Student: The target is a putative acetyltransferase from Vibrio: MNIVQLTWEQTVPVRQEVLWPGMPEDFCYVVGDEQAQHYGVEIDGELVTVASVFIDEDDETARIRKFATIVDHRHEGLGSALLEHILTDVQRFNVHYFWCISRESTVDFYKRFGLKIEDERFSKCGIHFYRMSCQLGGKEPYSSNGVTLHS

The starting minibinder is: MSFEEILKEAEEILKKIFDNIGMPEKFEKFKRMLKVIVERLMKKYSDEKVRRIMKKALEALKEDLKDFKKDDPDEFDDITYELLMKRIKENQ

Predicted starting complex, target first:
Amino acid sequence: MNIVQLTWEQTVPVRQEVLWPGMPEDFCYVVGDEQAQHYGVEIDGELVTVASVFIDEDDETARIRKFATIVDHRHEGLGSALLEHILTDVQRFNVHYFWCISRESTVDFYKRFGLKIEDERFSKCGIHFYRMSCQLGGKEPYSSNGVTLHS
Amino acid sequence: MSFEEILKEAEEILKKIFDNIGMPEKFEKFKRMLKVIVERLMKKYSDEKVRRIMKKALEALKEDLKDFKKDDPDEFDDITYELLMKRIKENQ
């Protein structure tokens, strides 16, 4: 497998197939895509898994969205490999809080990577969600900025 | 009944829904989704059944979205797509 950095346009074939089957390509755009970090997994040159990370520099947070794997490649550990890579790669930004909105079916997946449920389950329009998060870096993310303050 | 007639009826219902919840700017995007749905359904079902599916699905969607809160950071597009697809599937 090969983990790659993408433009948002390069994610569209997987987003379209998995998240919005049958919708036109412009339906697959996510607000802020131009500024987000997009990642994929290639198998034999074919893009089969994607995810997008939206960095908020003012709040020093990273949010993962639009995590999708083509059906034929599910249960091969590709999502796990990609998330592990992302958790490492986003540390090049000044972020200390990594979070997502998860469905019940994906809560255990995110827990394996150290994300915890923040609050009780919430609902929007009858759909149930969990906010999940973790701290980045293995020391307080603010420690590098705090070191700067000390100097 | 024609594709254009069925689609226009569905669009009128959707426009009222989005206007009522304060999201008129989303109508053009989801108008395109309605076109895709109606095209697919008309390959599978009679005009009468497609009209019934669309009417029932959009009335259910109206109820689904009645309490939508714009101050929530979650995506209107993702929720509305999922709910519309769910209601279409249920009424087939």
């Amino acid at each position: 497998m090969n983990i790659v950095q993408l433009t948002w346009e390069q994610t569209v074939p997987v987003r379209q197939e998995v998240l919005w089957p049958g919708m036109p390509e412009d339906f697959c755009y996510v607000v802020g895509d131009e500024q987000a970090q997009h990642y994929g997994v290639e198998i034999d040159g074919e893009l089969v898994t994607v995810a997008s990370v939206f960095i908020d520099e003012d709040d020093e947070t990273a949010r993962i969205r639009k995590f999708a794997t083509i059906v034929d490649h599910r249960h091969e550990g590709l999502g796990s490999a990609l998330l592990e890579h992302i958790l490492t790669d986003v540390q090049r930004f000044n972020v200390h809080y990594f979070w997502c909105i998860s469905r019940e079916s994906t809560v255990d997946f995110y827990k394996r990577f150290g994300l915890k449920i923040e609050d009780e389950r919430f609902s929007k329009c009858g759909i149930h969600f969990y906010r999940m998060s973790c701290q980045l870096g293995g020391k307080e993310p603010y420690s590098s900025n705090g070191v700067t303050l000390h100097s | 009944m024609s594709f254009e007639e069925i689609l226009k009826e569905a669009e009128e219902i959707l426009k009222k829904i989005f206007d009522n919840i304060g999201m008129p700017e989303k109508f053009e995007k989801f108008k395109r989704m309605l076109k895709v749905i109606v095209e697919r359904l008309m390959k599978k079902y009679s005009d009468e059944k497609v009209r019934r599916i669309m009417k029932k699905a959009l009335e259910a969607l109206k109820e689904d979205l009645k309490d939508f809160k714009k101050d929530d950071p979650d995506e209107f597009d993702d929720i509305t797509y999922e709910l519309l697809m769910k209601r279409i599937k249920e009424n087939q």

Tutor: All structures and binding effects here are computed rather than measured, and may be mistaken.

Student: Is the binder with F30Y, E75I and D78E predicted to be better, worse or the same?

Tutor: Worse. In binder helix 4, I75 gains hydrophobic contact with the target's I101, F122, K124 and F129, but the longer E78 loses aspartate's salt bridge to target K66. Y30, in helix 2, still rests against target F27. The lost bridge may outweigh the new packing, though the mutations can't be separated.

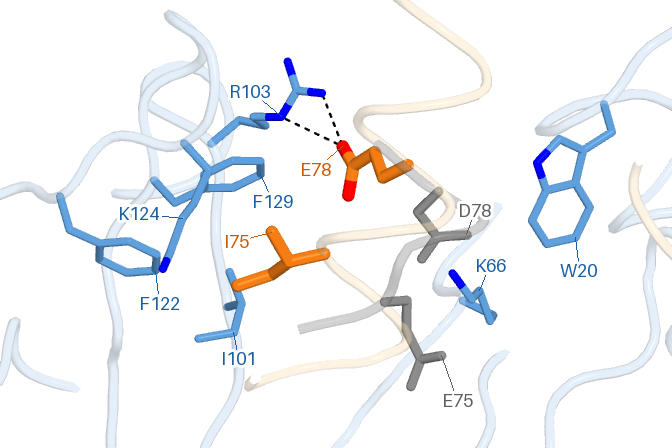
E75I and D78E near target K66, I101, F122 and F129, with old side chains gray, new ones orange and target residues blue. Throughout, dashed lines are the polar contacts of just the one model drawn; only those that persist from model to model count as bonds in the text.

Student: Do E82L and L83F improve predicted binding, or are they a liability?

Tutor: A liability. In helix 4, F83 reaches beyond target I127 to F122, K124 and C125, while L82 replaces a salt bridge to target R103 with packing. Leucine cannot balance arginine's charge, which may be the cost.

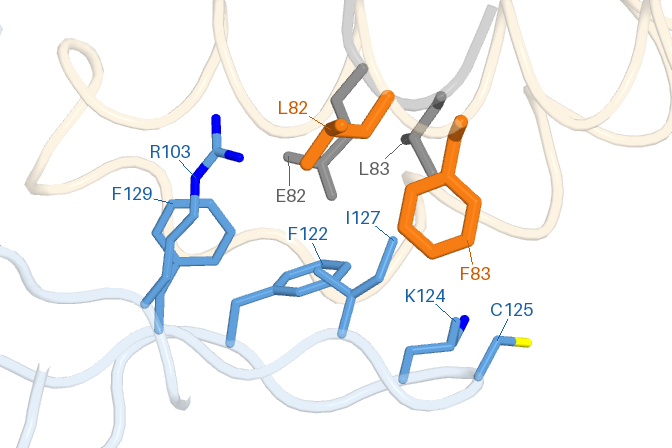
L83F and E82L with target R103, F122, C125 and I127.

Student: Assume M33I, E75A and D78P are introduced. Is binding predicted to drop?

Tutor: Yes, sharply, and the binder shifts position. I33, in helix 2, keeps the target's M23 and F27 and adds W20, while A75 only grazes target I101. P78 gives up the bridge to target K66, and proline tends to distort helices, so it is a plausible culprit.

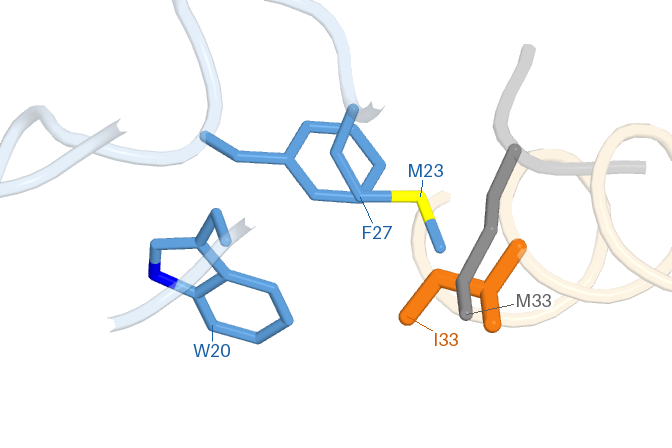
M33I with target W20, M23 and F27.

Student: Any binding benefit from D78L?

Tutor: None; it's a predicted liability. Leucine lies against the target's L19 and W20 instead of pairing with K66, and binder I79 loses target K124 and C125. This lone mutation suggests that aspartate's charge pair is worth more here than hydrophobic contact.

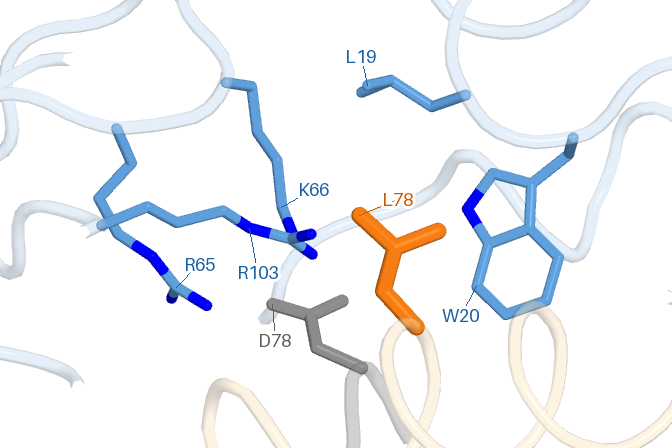
D78L with target L19, W20 and K66.

Student: How does E75Q with Y81M compare with the parent sequence?

Tutor: It's predicted to be worse. Q75 picks up target I101, but the binder moves, and M81 holds only W20 and M23 of the target, where tyrosine also covers F27. A broad ring may fill that patch of helix 4 contacts better than a slender chain.

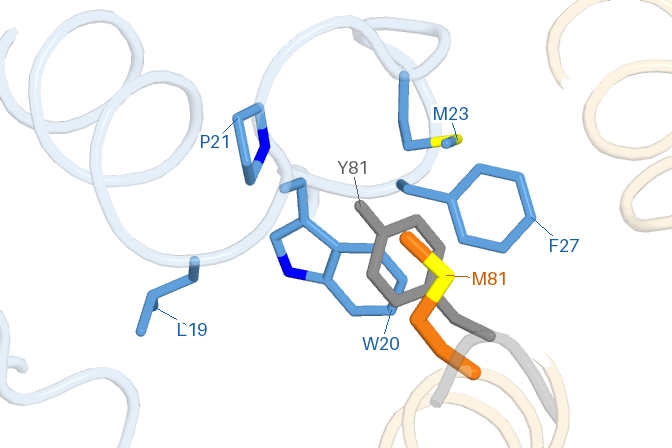
Y81M with target W20, M23 and F27.

Student: Do K29L and R40K help or hurt?

Tutor: Neither; the prediction is about neutral. In helix 2, L29 loses lysine's hydrogen bond to the backbone of target F27 but still leans on that residue, so the bond seems dispensable. Position 40 only skims the target either way. We stay with the starting sequence.

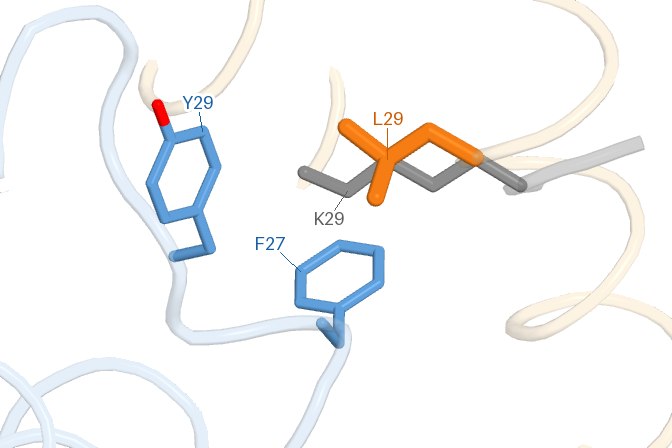
K29L with target F27 and Y29.

Student: Suppose we introduce D74S. Is binding expected to fall?

Tutor: No, it's expected to rise. In helix 4, aspartate's salt bridge to target R63 gives way to hydrogen bonds with target K124, one through backbone. Binder E75 now pairs with R63 and meets target I101 and F129. A small, neutral serine may relieve crowding among neighboring acids. This becomes the parent sequence.

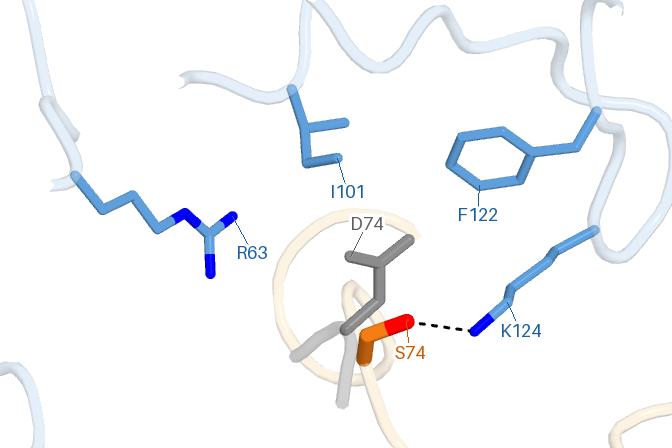
D74S with target R63 and K124.

Student: Is anything gained from R40Q and T80V?

Tutor: No predicted benefit, no harm. Like arginine, Q40 just brushes the target's loop at G22, and position 80 in helix 4 has no lasting target contact with either side chain. Neither mutation is kept.

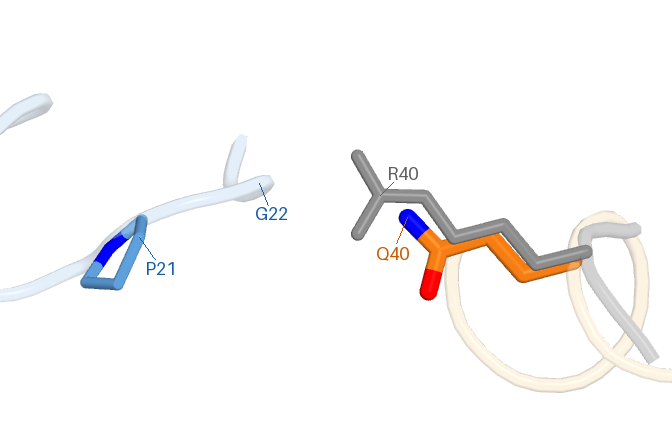
R40Q with target P21 and G22.

Student: Is the D64L variant better, worse or the same?

Tutor: Far worse, as modelled. From helix 3, leucine presses on target C125, which aspartate hardly reaches. But binder F68 loses C125, and R32 and V36 lose their packing on target D26 and M23. The leucine may displace a more useful contact and unsettle the wider interface.

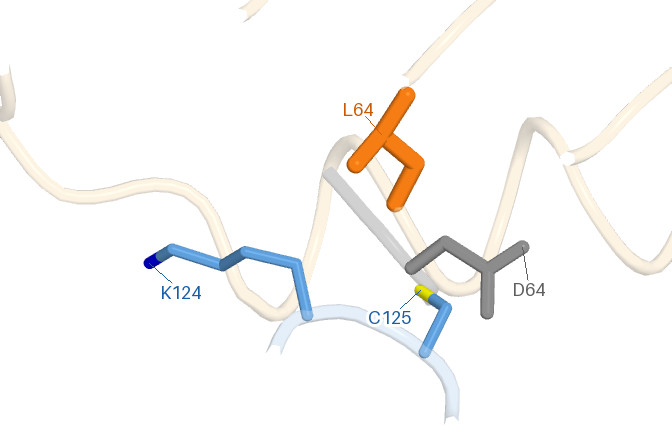
D64L with target K124 and C125, the old binder overlaid on the new pose.

Student: Are K29V, F30W and E75N an improvement or a liability?

Tutor: A large predicted liability, with the binder repositioned. V29 and W30 both stay on target F27, though valine cannot hydrogen-bond to its backbone. N75 trades the salt bridge to target R63 for a hydrogen bond and loses target F129. No single mutation can be blamed.

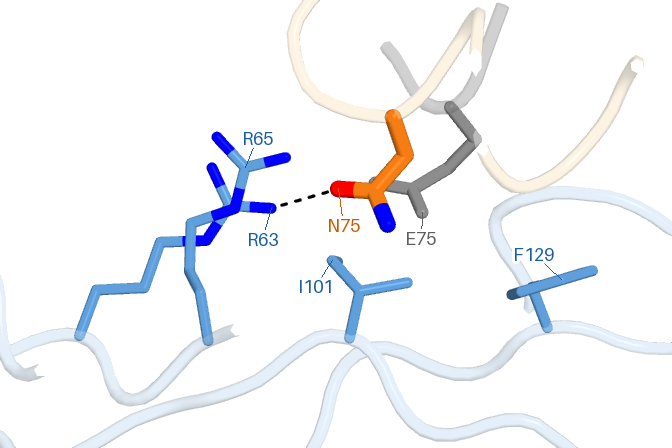
E75N with target R63, I101 and F129.

Student: With D72E and Y81L, does predicted binding drop?

Tutor: Yes, steeply, and the pose changes. In the binder's loop, E72 leaves target K124 for salt bridges with R121 and R131. L81 keeps target W20 but loses M23 and F27. That echoes Y81M and hints that the ring matters, although neither replacement comes alone.

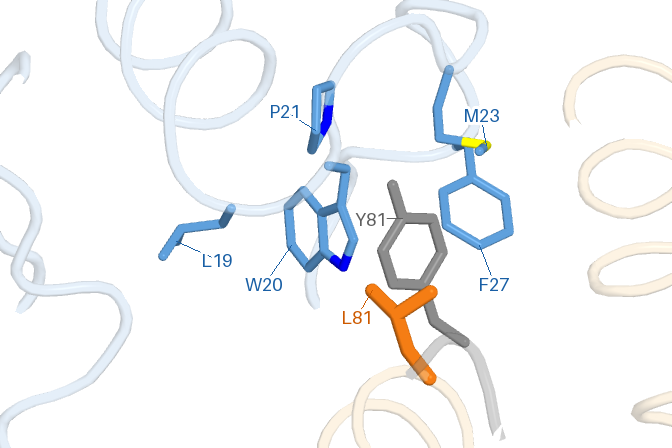
Y81L with target W20, M23 and F27.

Student: Any benefit from R40Q with E75M?

Tutor: Yes, a predicted benefit. M75 gives up glutamate's bridge to target R63 and settles against F122, K124 and F129, where a flexible hydrophobic chain suits the rings and lysine's stem. Binder S74 switches to target R63 and R65, while binder D71 pairs with K124. Q40 makes no stable contact and was neutral alongside T80V, so methionine is the likelier cause. Both join the parent sequence.

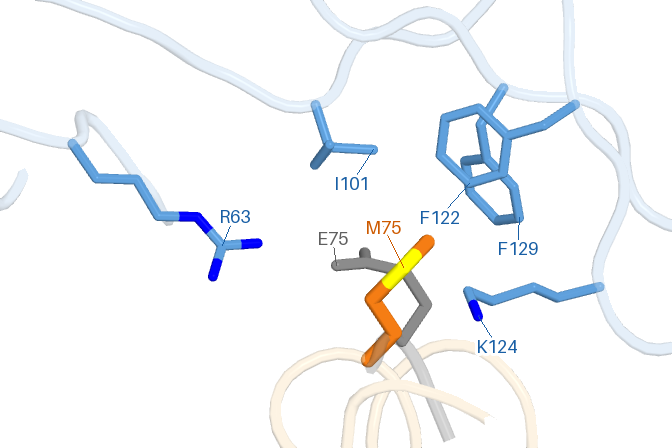
E75M with target R63, F122, K124 and F129.

Student: Where do V36A, R51Y and L65M stand against that parent sequence?

Tutor: Better, by prediction. In helix 2, A36 has only a light touch where valine sits against target M23, while binder Q40 and Y81 gain hydrogen bonds to the backbones of target G22 and P21. Perhaps alanine lets that loop come closer. In helix 3, Y51 stays off the target and M65 just skims its C125. Credit is uncertain, and all three carry forward.

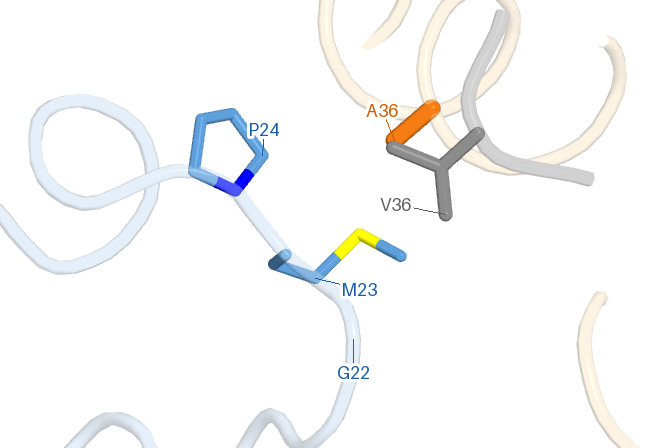
V36A with target G22, M23 and P24.

Student: Do K26G, K69V and D78E aid binding or hinder it?

Tutor: They're predicted to hinder it. Binder positions 26 and 69 have little target contact before or after, though glycine may loosen helix 2. E78 pairs with target R103 instead of K66. Each replacement of D78 has lost that bridge in a poorer design, so length seems to matter as well as charge.

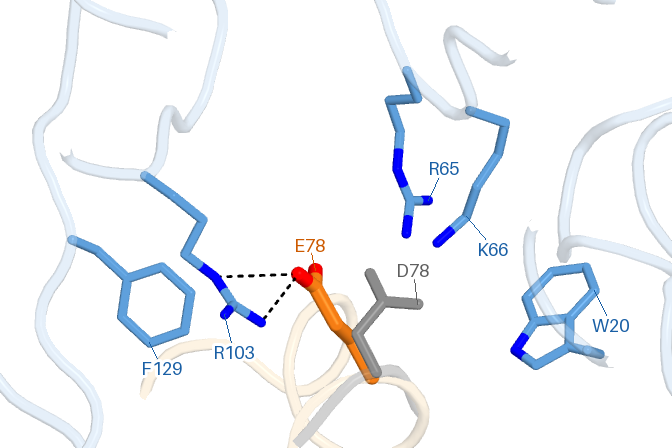
D78E with target K66 and R103.

Student: Assume I37V is introduced. Is binding predicted to weaken?

Tutor: No, it should stay about level. Both side chains in helix 2 only graze target M23, so removing one carbon probably costs little. The parent sequence keeps isoleucine.

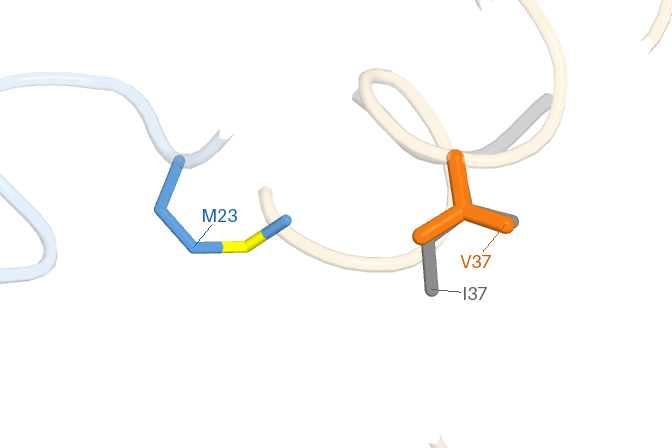
I37V with target M23.

Student: Does F30W on its own bring any benefit?

Tutor: None; it's predicted to do harm. Tryptophan still meets target F27, but binder Y81 loses that residue and binder R32 stops packing on target D26. The larger ring may crowd its neighbors, consistent with the poorer designs containing Y30 or W30 earlier.

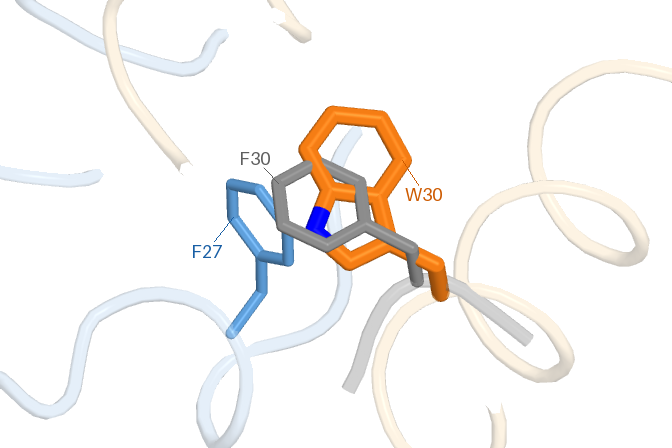
F30W with target F27.

Student: Is the variant with F68S and E82Q better, worse or the same?

Tutor: Far worse in the prediction. Serine removes the binder loop's contact with target C125. Q82 still touches target I127 but has no charge to pair with R103, and binder M75 slips off target F122 and K124. Either mutation could be responsible, though E82L also lost that bridge in a poorer design.

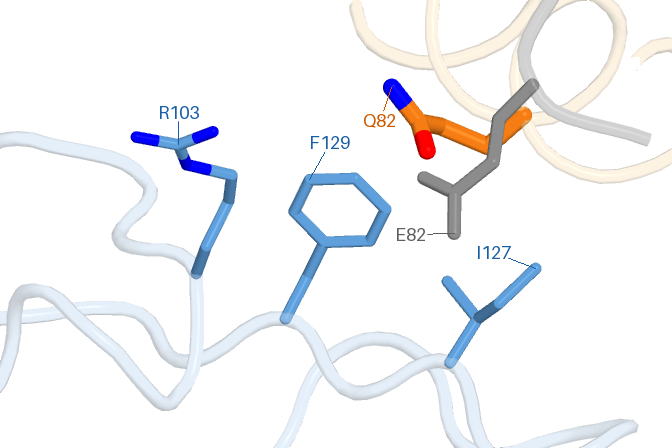
E82Q with target R103, I127 and F129.

Student: Is R32K a help or a liability?

Tutor: Neither; it's modelled as about neutral. Lysine preserves both the packing and the salt bridge from helix 2 to target D26, so either positive side chain seems adequate. Arginine stays.

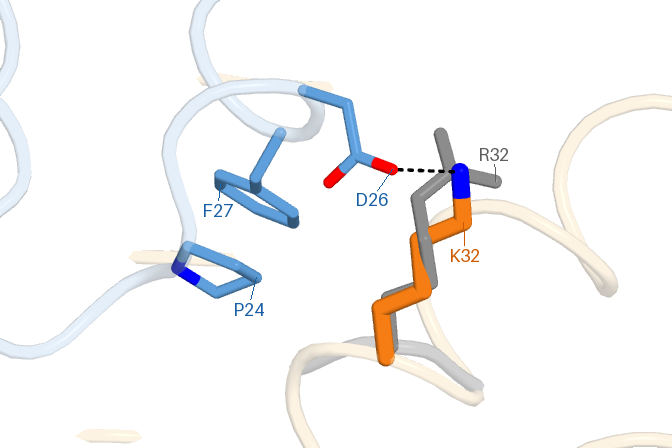
R32K with target P24, D26 and F27.

Student: Which design comes out best overall?

Tutor: The one carrying V36A, R40Q, R51Y, L65M, D74S and E75M. It is predicted to bind far better than the start, with a confidently modelled interface: MSFEEILKEAEEILKKIFDNIGMPEKFEKFKRMLKAIVEQLMKKYSDEKVYRIMKKALEALKEDMKDFKKDDPSMFDDITYELLMKRIKENQ

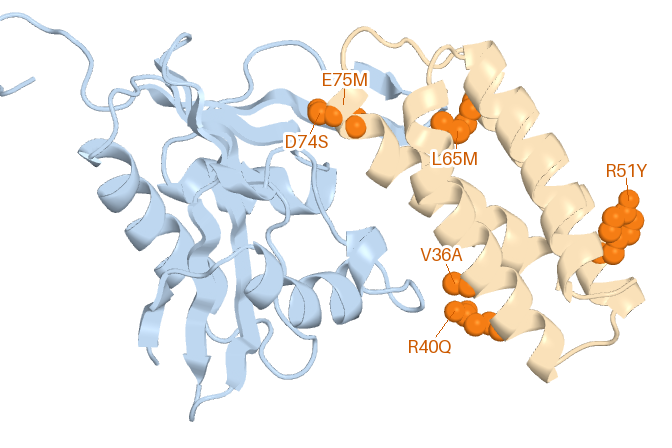
The final complex, with the target pale blue, the binder pale orange and side chains that differ from the start as orange spheres.

Student: What does this target want from a binder?

Tutor: The predictions favor two hydrophobic patches supported by well-placed charges. Binder F30, M33 and Y81 cover the target's W20, M23 and F27, with phenylalanine preferred at 30 and tyrosine apparently at 81. Binder F68, M75, I79 and L83 cover the region of target F122, K124, C125, I127 and F129.

Around these, they favor aspartate at binder 78 for target K66, glutamate at 82 for target R103, a positive residue at 32 for target D26, and a small polar serine at 74 near target R63 and R65. Binder positions 29, 37, 40 and 80 tolerate some change.

They argue against enlarging the ring at 30, putting leucine at 64 or replacing D78, and, less certainly, against shrinking F68 or Y81 or neutralizing E82. Extra hydrophobic contact tends to lose in these predictions when it displaces an existing anchor.